# Interface mutations in a minibinder against a CoA-binding protein

The starting design was a 63-residue, three-helix minibinder directed at a CoA-binding protein from Actinomycetota.

Target sequence: MYHEPNRDQLHQLLTQAQTVAVIGVSAKPDRASHQVAAYLIEHTHYTVYLINPTHDGTILGQQVYQGLSELPETPDIIDVFRKGEDMPGVFAHEFAAIEQQCKGITWWMQLGIRNEEVAETAMAKGMNVIMDRCLKVDYMQLVEL

Starting binder sequence: SRAERRREFLEEVRGFLKQILEQAEEDGDDEEDEYDNPAADRSEEGKASVRRQLEEVEELLRQ

Folding the sequences together gives this model.
Amino acid sequence: MYHEPNRDQLHQLLTQAQTVAVIGVSAKPDRASHQVAAYLIEHTHYTVYLINPTHDGTILGQQVYQGLSELPETPDIIDVFRKGEDMPGVFAHEFAAIEQQCKGITWWMQLGIRNEEVAETAMAKGMNVIMDRCLKVDYMQLVEL
Amino acid sequence: SRAERRREFLEEVRGFLKQILEQAEEDGDDEEDEYDNPAADRSEEGKASVRRQLEEVEELLRQ
Repeated sequence: MYHEPNRDQLHQLLTQAQTVAVIGVSAKPDRASHQVAAYLIEHTHYTVYLINPTHDGTILGQQVYQGLSELPETPDIIDVFRKGEDMPGVFAHEFAAIEQQCKGITWWMQLGIRNEEVAETAMAKGMNVIMDRCLKVDYMQLVEL
Repeated sequence: SRAERRREFLEEVRGFLKQILEQAEEDGDDEEDEYDNPAADRSEEGKASVRRQLEEVEELLRQ
């Protein structure tokens, strides 16, 4: 059963992670996914990977990957900007690439995004799950401030 | 000051939440925009959550 994380859990998660993959990053500067990715690249200790299979070229001066299977390493946090109703398909599609190493990886569904079925499935596999929170906002509040 | 940084933080969060709600209310049936506008879950539940969080931030700013 999913539980909202407490402050200490969030702080530990945010500080111990080294790599973040952003799924659903937009090339449009006014999109939340673009602004969050920009913040993570510029203001955090994370190595950031950007995933958008619909985009050719770069976003924020960074290579854009088609999915988790293309990344040079397994990320610690998977920060997902996809609709909650699409989340089962997104998870099923991406999970194959991390299945052997998924324990301890965080599946982070961004602000306004929830899917209880995916949360239960990911937790059963040993993953951490965050729903309906902004990684940028939490990092600013708990690590940067 | 710490109070100034906290207020700046809250103002930034308020702007961010408003932007998410504005984008969630745009016409979103373009398939490319559907993938490229992932910041907002267009469900009424997701929008209601963001509205509630915006109200909380606005209340904190009034104090």

In binder helix 1, F9, V13 and F16 covered a largely hydrophobic patch that included target A32, V36, C134, V137 and M140. Acidic binder residues in and before helix 2 paired with target K28 and R31, while binder Y35 lay against neighboring target loops. Helix 3 hydrogen-bonded to target D132.

All structures and binding outcomes described here were computed, not measured. Each candidate was built on the running best and compared with it.

## Y35K/D41H

Binder Y35 rested against target G24, N52, P53, T54 and R82, and loop residue D41 hydrogen-bonded to the target G84 backbone. The pair of mutations was computed to be unfavorable. K35 made only a backbone hydrogen bond to target T54, and H41 touched target K83. Lost aromatic packing was a plausible cause.

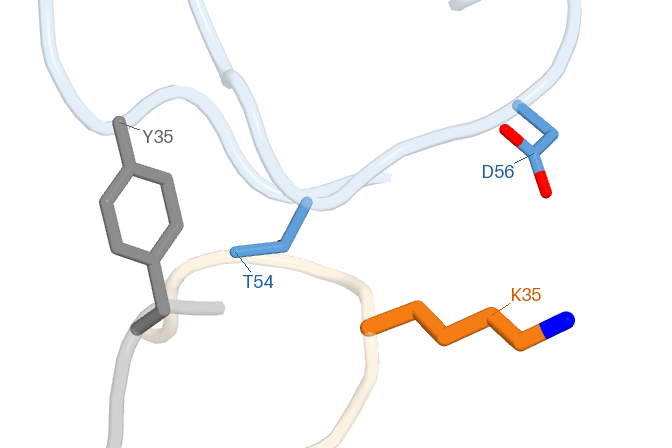
Y35K near target T54 and D56, with the old binder overlaid on the new pose (old side chain gray, new orange, target blue). Dashes in these pictures mark polar contacts in a single prediction; the discussion ignores those that don't recur across predictions.

## D33T/Y35P/A40M/D41S

Binder D33 formed salt bridges with target K28 and R31, A40 grazed target K83, and Y35 and D41 sat as above. This candidate was expected to reduce affinity. M40 reached target A32, F81 and L111, but T33 and P35 made no steady contact and S41 very little. The losses probably outweighed the new packing.

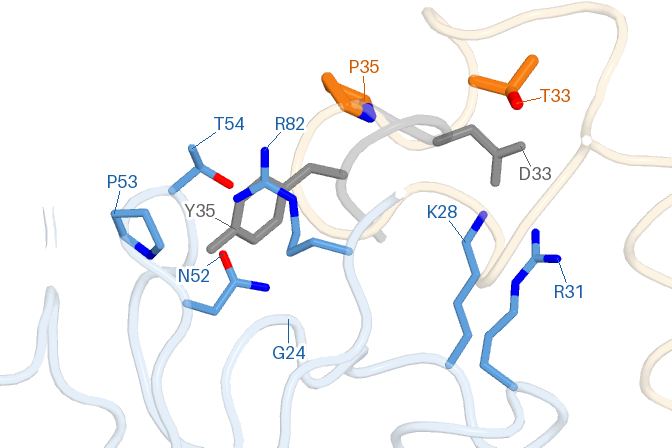
Y35P and D33T with target K28, R31, N52, P53, T54 and R82.

## E8A/Y35D

Binder E8, in helix 1, had no steady partner, whereas Y35 spanned several target loops. By the model, the candidate was less likely to bind. A8 remained uninvolved and D35 only brushed target G24, N52 and T54, again suggesting that the ring mattered.

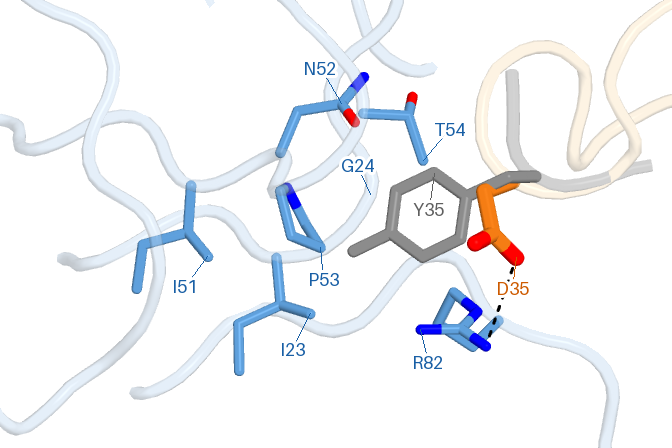
Y35D among target G24, N52, P53, T54 and R82.

## Q19W

In helix 1, binder Q19 hydrogen-bonded to target Q35 and the target D30 backbone. Tryptophan was computed to be unfavorable. It lay across target D30, R31, A32 and Q35 without those bonds, and binder Q23 lost its contacts. A bulky ring seemed ill suited to this polar edge.

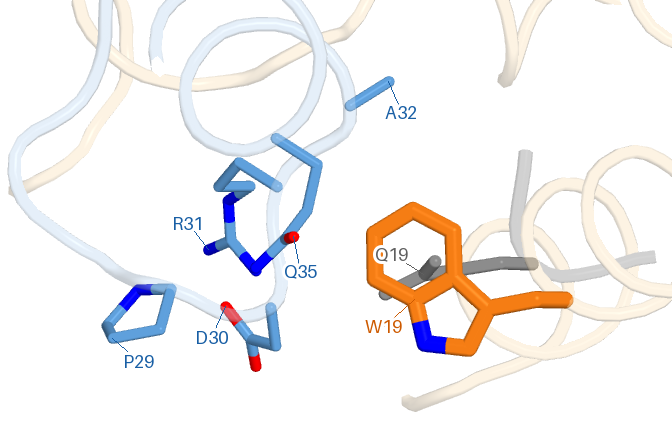
Q19W beside target D30, R31, A32 and Q35.

## E34D

Binder E34, in helix 2, sat near the like-charged target D86. Shortening it was expected to leave affinity about the same, and the mutation was not kept. D34 formed a salt bridge with target K83, perhaps offset by the loss of the bridge between binder D33 and target K28.

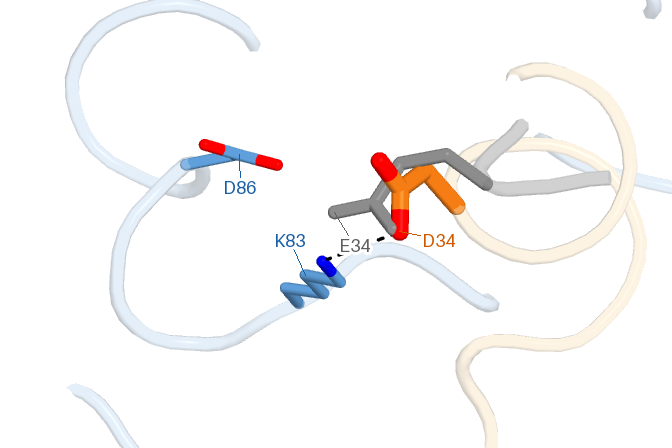
E34D with target K83 and D86.

## V13Y/N37E/P38H/V50Y

Binder V13 contacted target V137, and P38 lay against target F81 and R82. Binder N37 skimmed target R31, as V50 did target L111 and G112. The combination was computed to be strongly unfavorable. The tyrosines met target V137 and L111, but the pose shifted, H38 turned to target R31, and binder F16 left target V36 and C134. Added bulk or loss of the rigid proline may have unseated the binder.

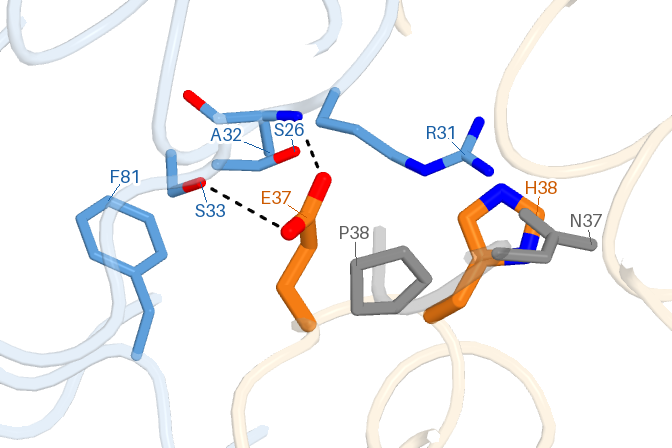
P38H and N37E near target S26, R31 and F81, with the old binder overlaid on the new pose.

## Q23K/N37D

Binder Q23, in helix 1, hydrogen-bonded to the target D30 backbone and contacted target R31, which N37 grazed. The candidate was about as likely to bind, by the model, and was set aside. K23 formed a salt bridge with target D30 and D37 a hydrogen bond with target S33, apparently an even exchange of polar contacts.

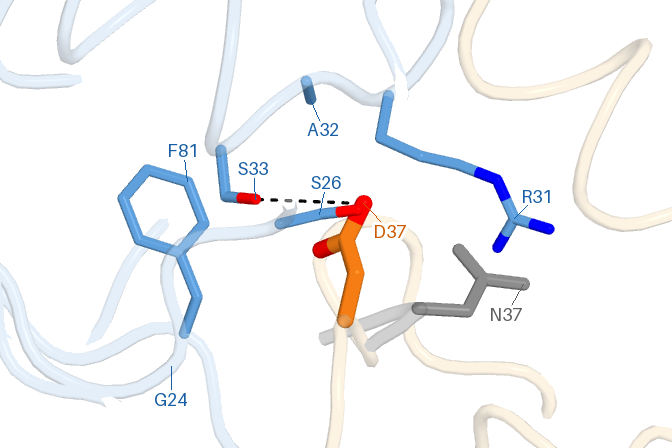
N37D near target S26, R31, A32 and S33.

## E32D/E34A

In helix 2, binder E32 lacked a steady contact and E34 lay near target D86. The mutations were computed to be roughly neutral and were not retained. D32 stayed free and A34 just reached target R82, suggesting that the like-charge approach had cost little.

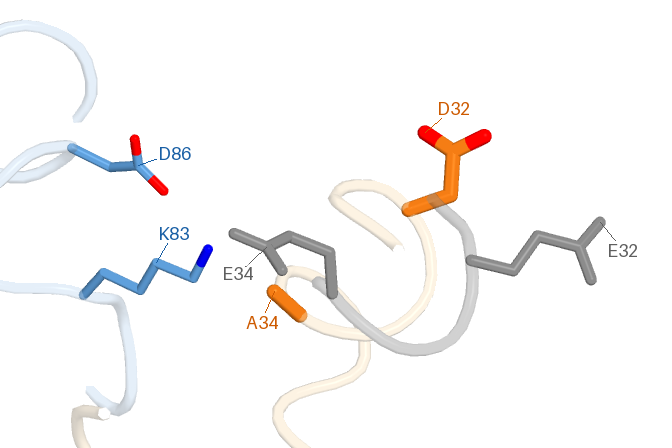
E34A and E32D with target K83 and D86.

## R5Y/Q19N/E34T/A39Q

Binder R5 lightly touched target L145, as A39 did target A32 and L111. Q19 bonded to target D30 and Q35, and E34 neighbored target D86. The set was expected to reduce affinity. Y5 settled against target L145, N19 kept only the bond to target D30, and T34 and Q39 had no steady partners. Binder D33 also lost target K28, but no single cause could be identified.

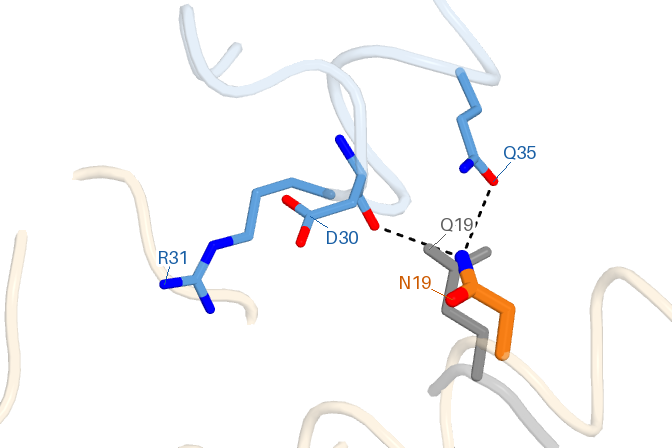
Q19N beside target D30, R31 and Q35.

## Q19N/Q53R

Binder Q19 hydrogen-bonded to target D30 and Q35, and Q53, in helix 3, to target D132. This pair was expected to enhance affinity and became the running best. N19 retained the bond to the target D30 backbone. R53 lay against target L111 and engaged target D132 through a salt bridge and a hydrogen bond to its backbone, despite nearby target R133. Arginine's reach and charge plausibly helped, although neither mutation was tested alone.

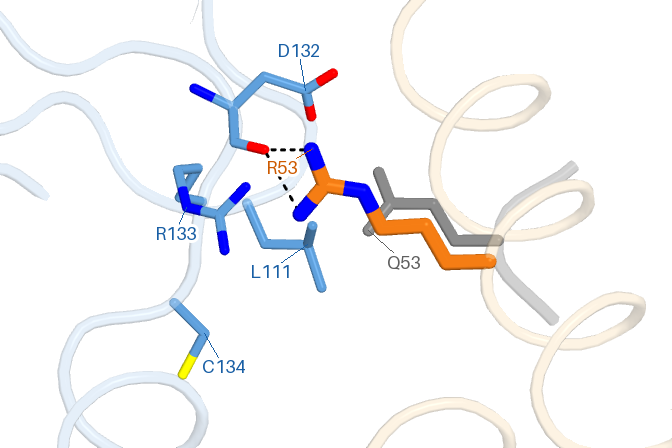
Q53R with target L111, D132, R133 and C134.

## I20W

Binder I20, in helix 1, contacted target A32. Tryptophan was computed to be favorable and was carried forward. W20 rested on target L111 and G112, and binder Y35 gained a backbone hydrogen bond to target R82. The broad indole probably covered loop surface that isoleucine could not.

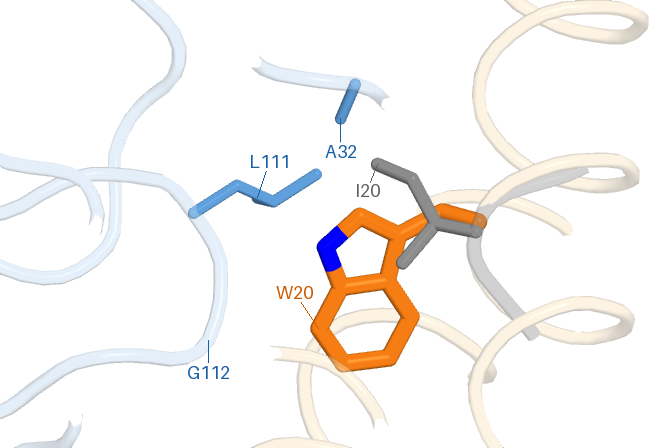
I20W with target A32, L111 and G112.

## N19Q/Y35D/V50I/R53H

Binder N19 and R53 bonded to the backbones of target D30 and D132, respectively. Y35 occupied its loop site, and both V50 and R53 touched target L111. By the model, this candidate was less likely to bind. In a shifted pose, Q19 lost its bond, D35 made only a backbone bond to target T54, and I50 and H53 touched only target L111. Several of these losses could have contributed.

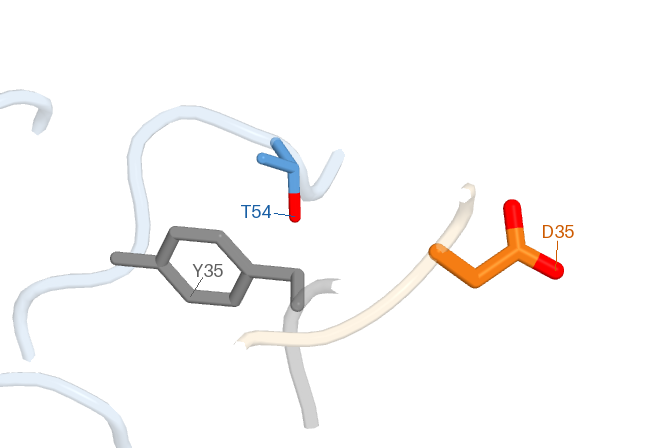
Y35D near target T54, with the old binder overlaid on the new pose.

## V13P/F16W/L17M/R53Y

Binder V13 and F16 covered target V137, A32, V36 and C134, L17 grazed target L111, and R53 engaged target L111 and D132. The mutations were expected to reduce affinity greatly. The binder could not be placed reliably, so contacts offered no explanation. Proline may have disrupted helix 1, or tryptophan may have crowded the patch.

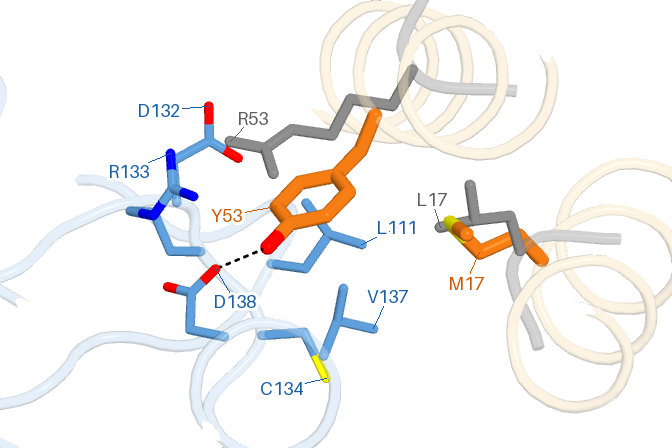
R53Y and L17M with target L111, D132, C134 and V137.

## R6I/Q23N/G28A/A40I

In helix 1, binder R6 brushed target L145, and Q23 contacted target D30 and R31. Binder loop residues G28 and A40 had no steady partners. The candidate was more likely to bind, by the model, and became the running best. I6 packed against target L145, N23 hydrogen-bonded to both target R31 and the target D30 backbone, I40 grazed target K83, and A28 stayed free. Binder E26 gained a salt bridge to target R31, and binder D29 to target K28 and R31. The benefit may have been shared between packing and charge pairing.

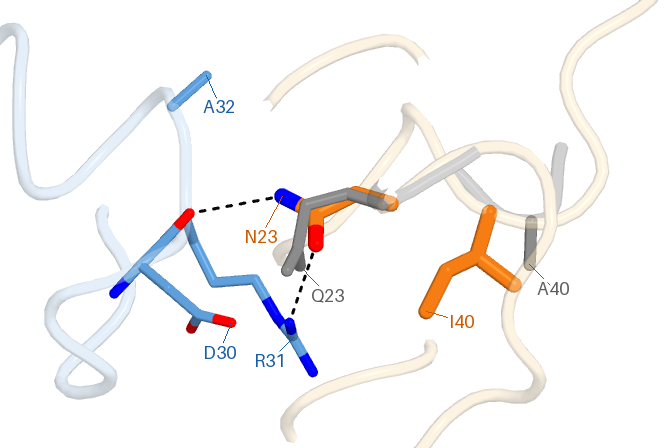
Q23N and A40I with target D30, R31 and A32.

## V50I

Binder V50, in helix 3, lay against target L111. Adding a methylene was computed to be unfavorable. I50 kept that contact, but binder W20 lost target G112 and its hydrogen bond to the target L111 backbone, and binder N23 lost its bond to target R31. The larger side chain may have displaced the tryptophan.

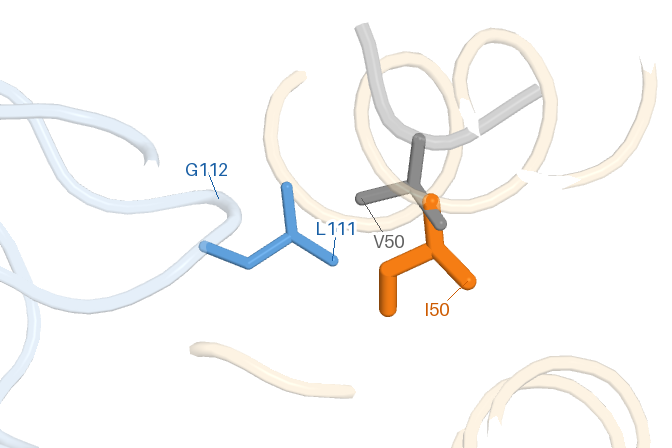
V50I beside target L111 and G112.

## D29Y/D36T/N37E/D41Y

Binder D29 paired with target K28 and R31, while D36 lay along target G24–S26 and bonded to target N52. N37 touched target R31, and D41 grazed target K83. The set was expected to reduce affinity. E37 gained hydrogen bonds to target A32 and S33, and Y41 to target L111, but Y29 disengaged and T36 kept only target G24. The lost aspartate contacts probably mattered more.

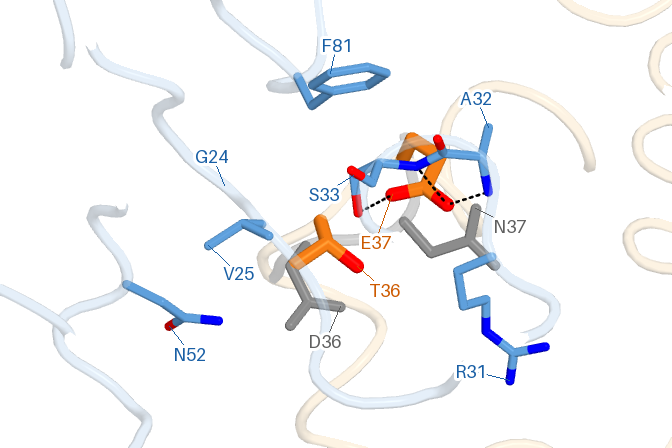
D36T and N37E among target G24, R31, A32, S33, N52 and F81.

## E44R/E45R

In helix 3, binder E44 had no steady contact and E45 only skimmed target R114. The double charge reversal was far less likely to bind, by the model. R44 stayed free, while R45 paired with target E116 but approached the positive target R114. Binder E26 and D29 lost their salt bridges. Reduced negative charge may have been responsible, though local contacts did not explain so large an effect.

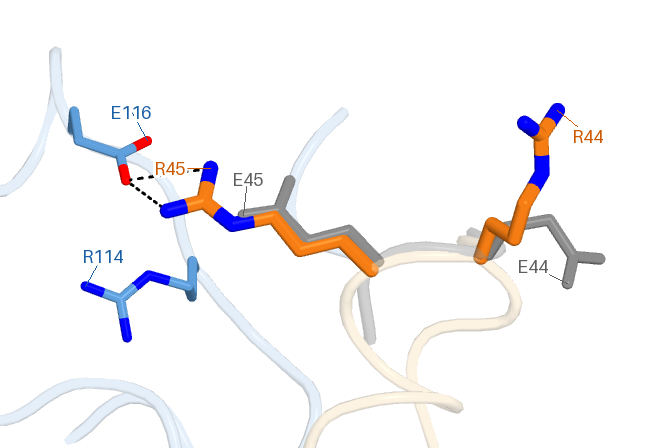
E45R and E44R with target R114 and E116.

## The resulting design

The overall best carried R6I/Q19N/I20W/Q23N/G28A/A40I/Q53R. It was computed to be far more favorable than the starting design, with a confidently predicted interface.

Final binder sequence: SRAERIREFLEEVRGFLKNWLENAEEDADDEEDEYDNPAIDRSEEGKASVRRRLEEVEELLRQ

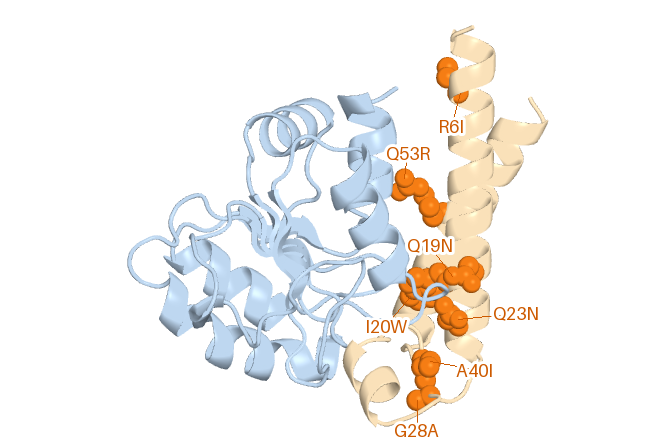
The final complex, with the target pale blue, the binder pale orange and side chains that differ from the start as orange spheres.

The predictions favored a hydrophobic face on binder helix 1, with I6, F9, V13 and F16 covering target L145, M140, V137, C134 and V36. Tryptophan at binder position 20, against target L111 and G112, was the only gain isolated by a single mutation. Alongside it, valine suited position 50 better than isoleucine.

The favored designs also placed compact hydrogen-bonding side chains at binder positions 19 and 23, and acids at 26, 29 and 33 facing target K28 and R31. They kept binder Y35, D36 and P38 against the target loops, while position 34 tolerated change. Binder R53 accompanied a gain, although its bonds to target D132 did not persist in the final model.

The predictions argued against tryptophan at binder position 19 and arginines at 44 and 45 together. On the evidence of combined mutations only, they also disfavored removing the aromatic ring at 35 and placing proline or bulkier side chains at 13 and 16.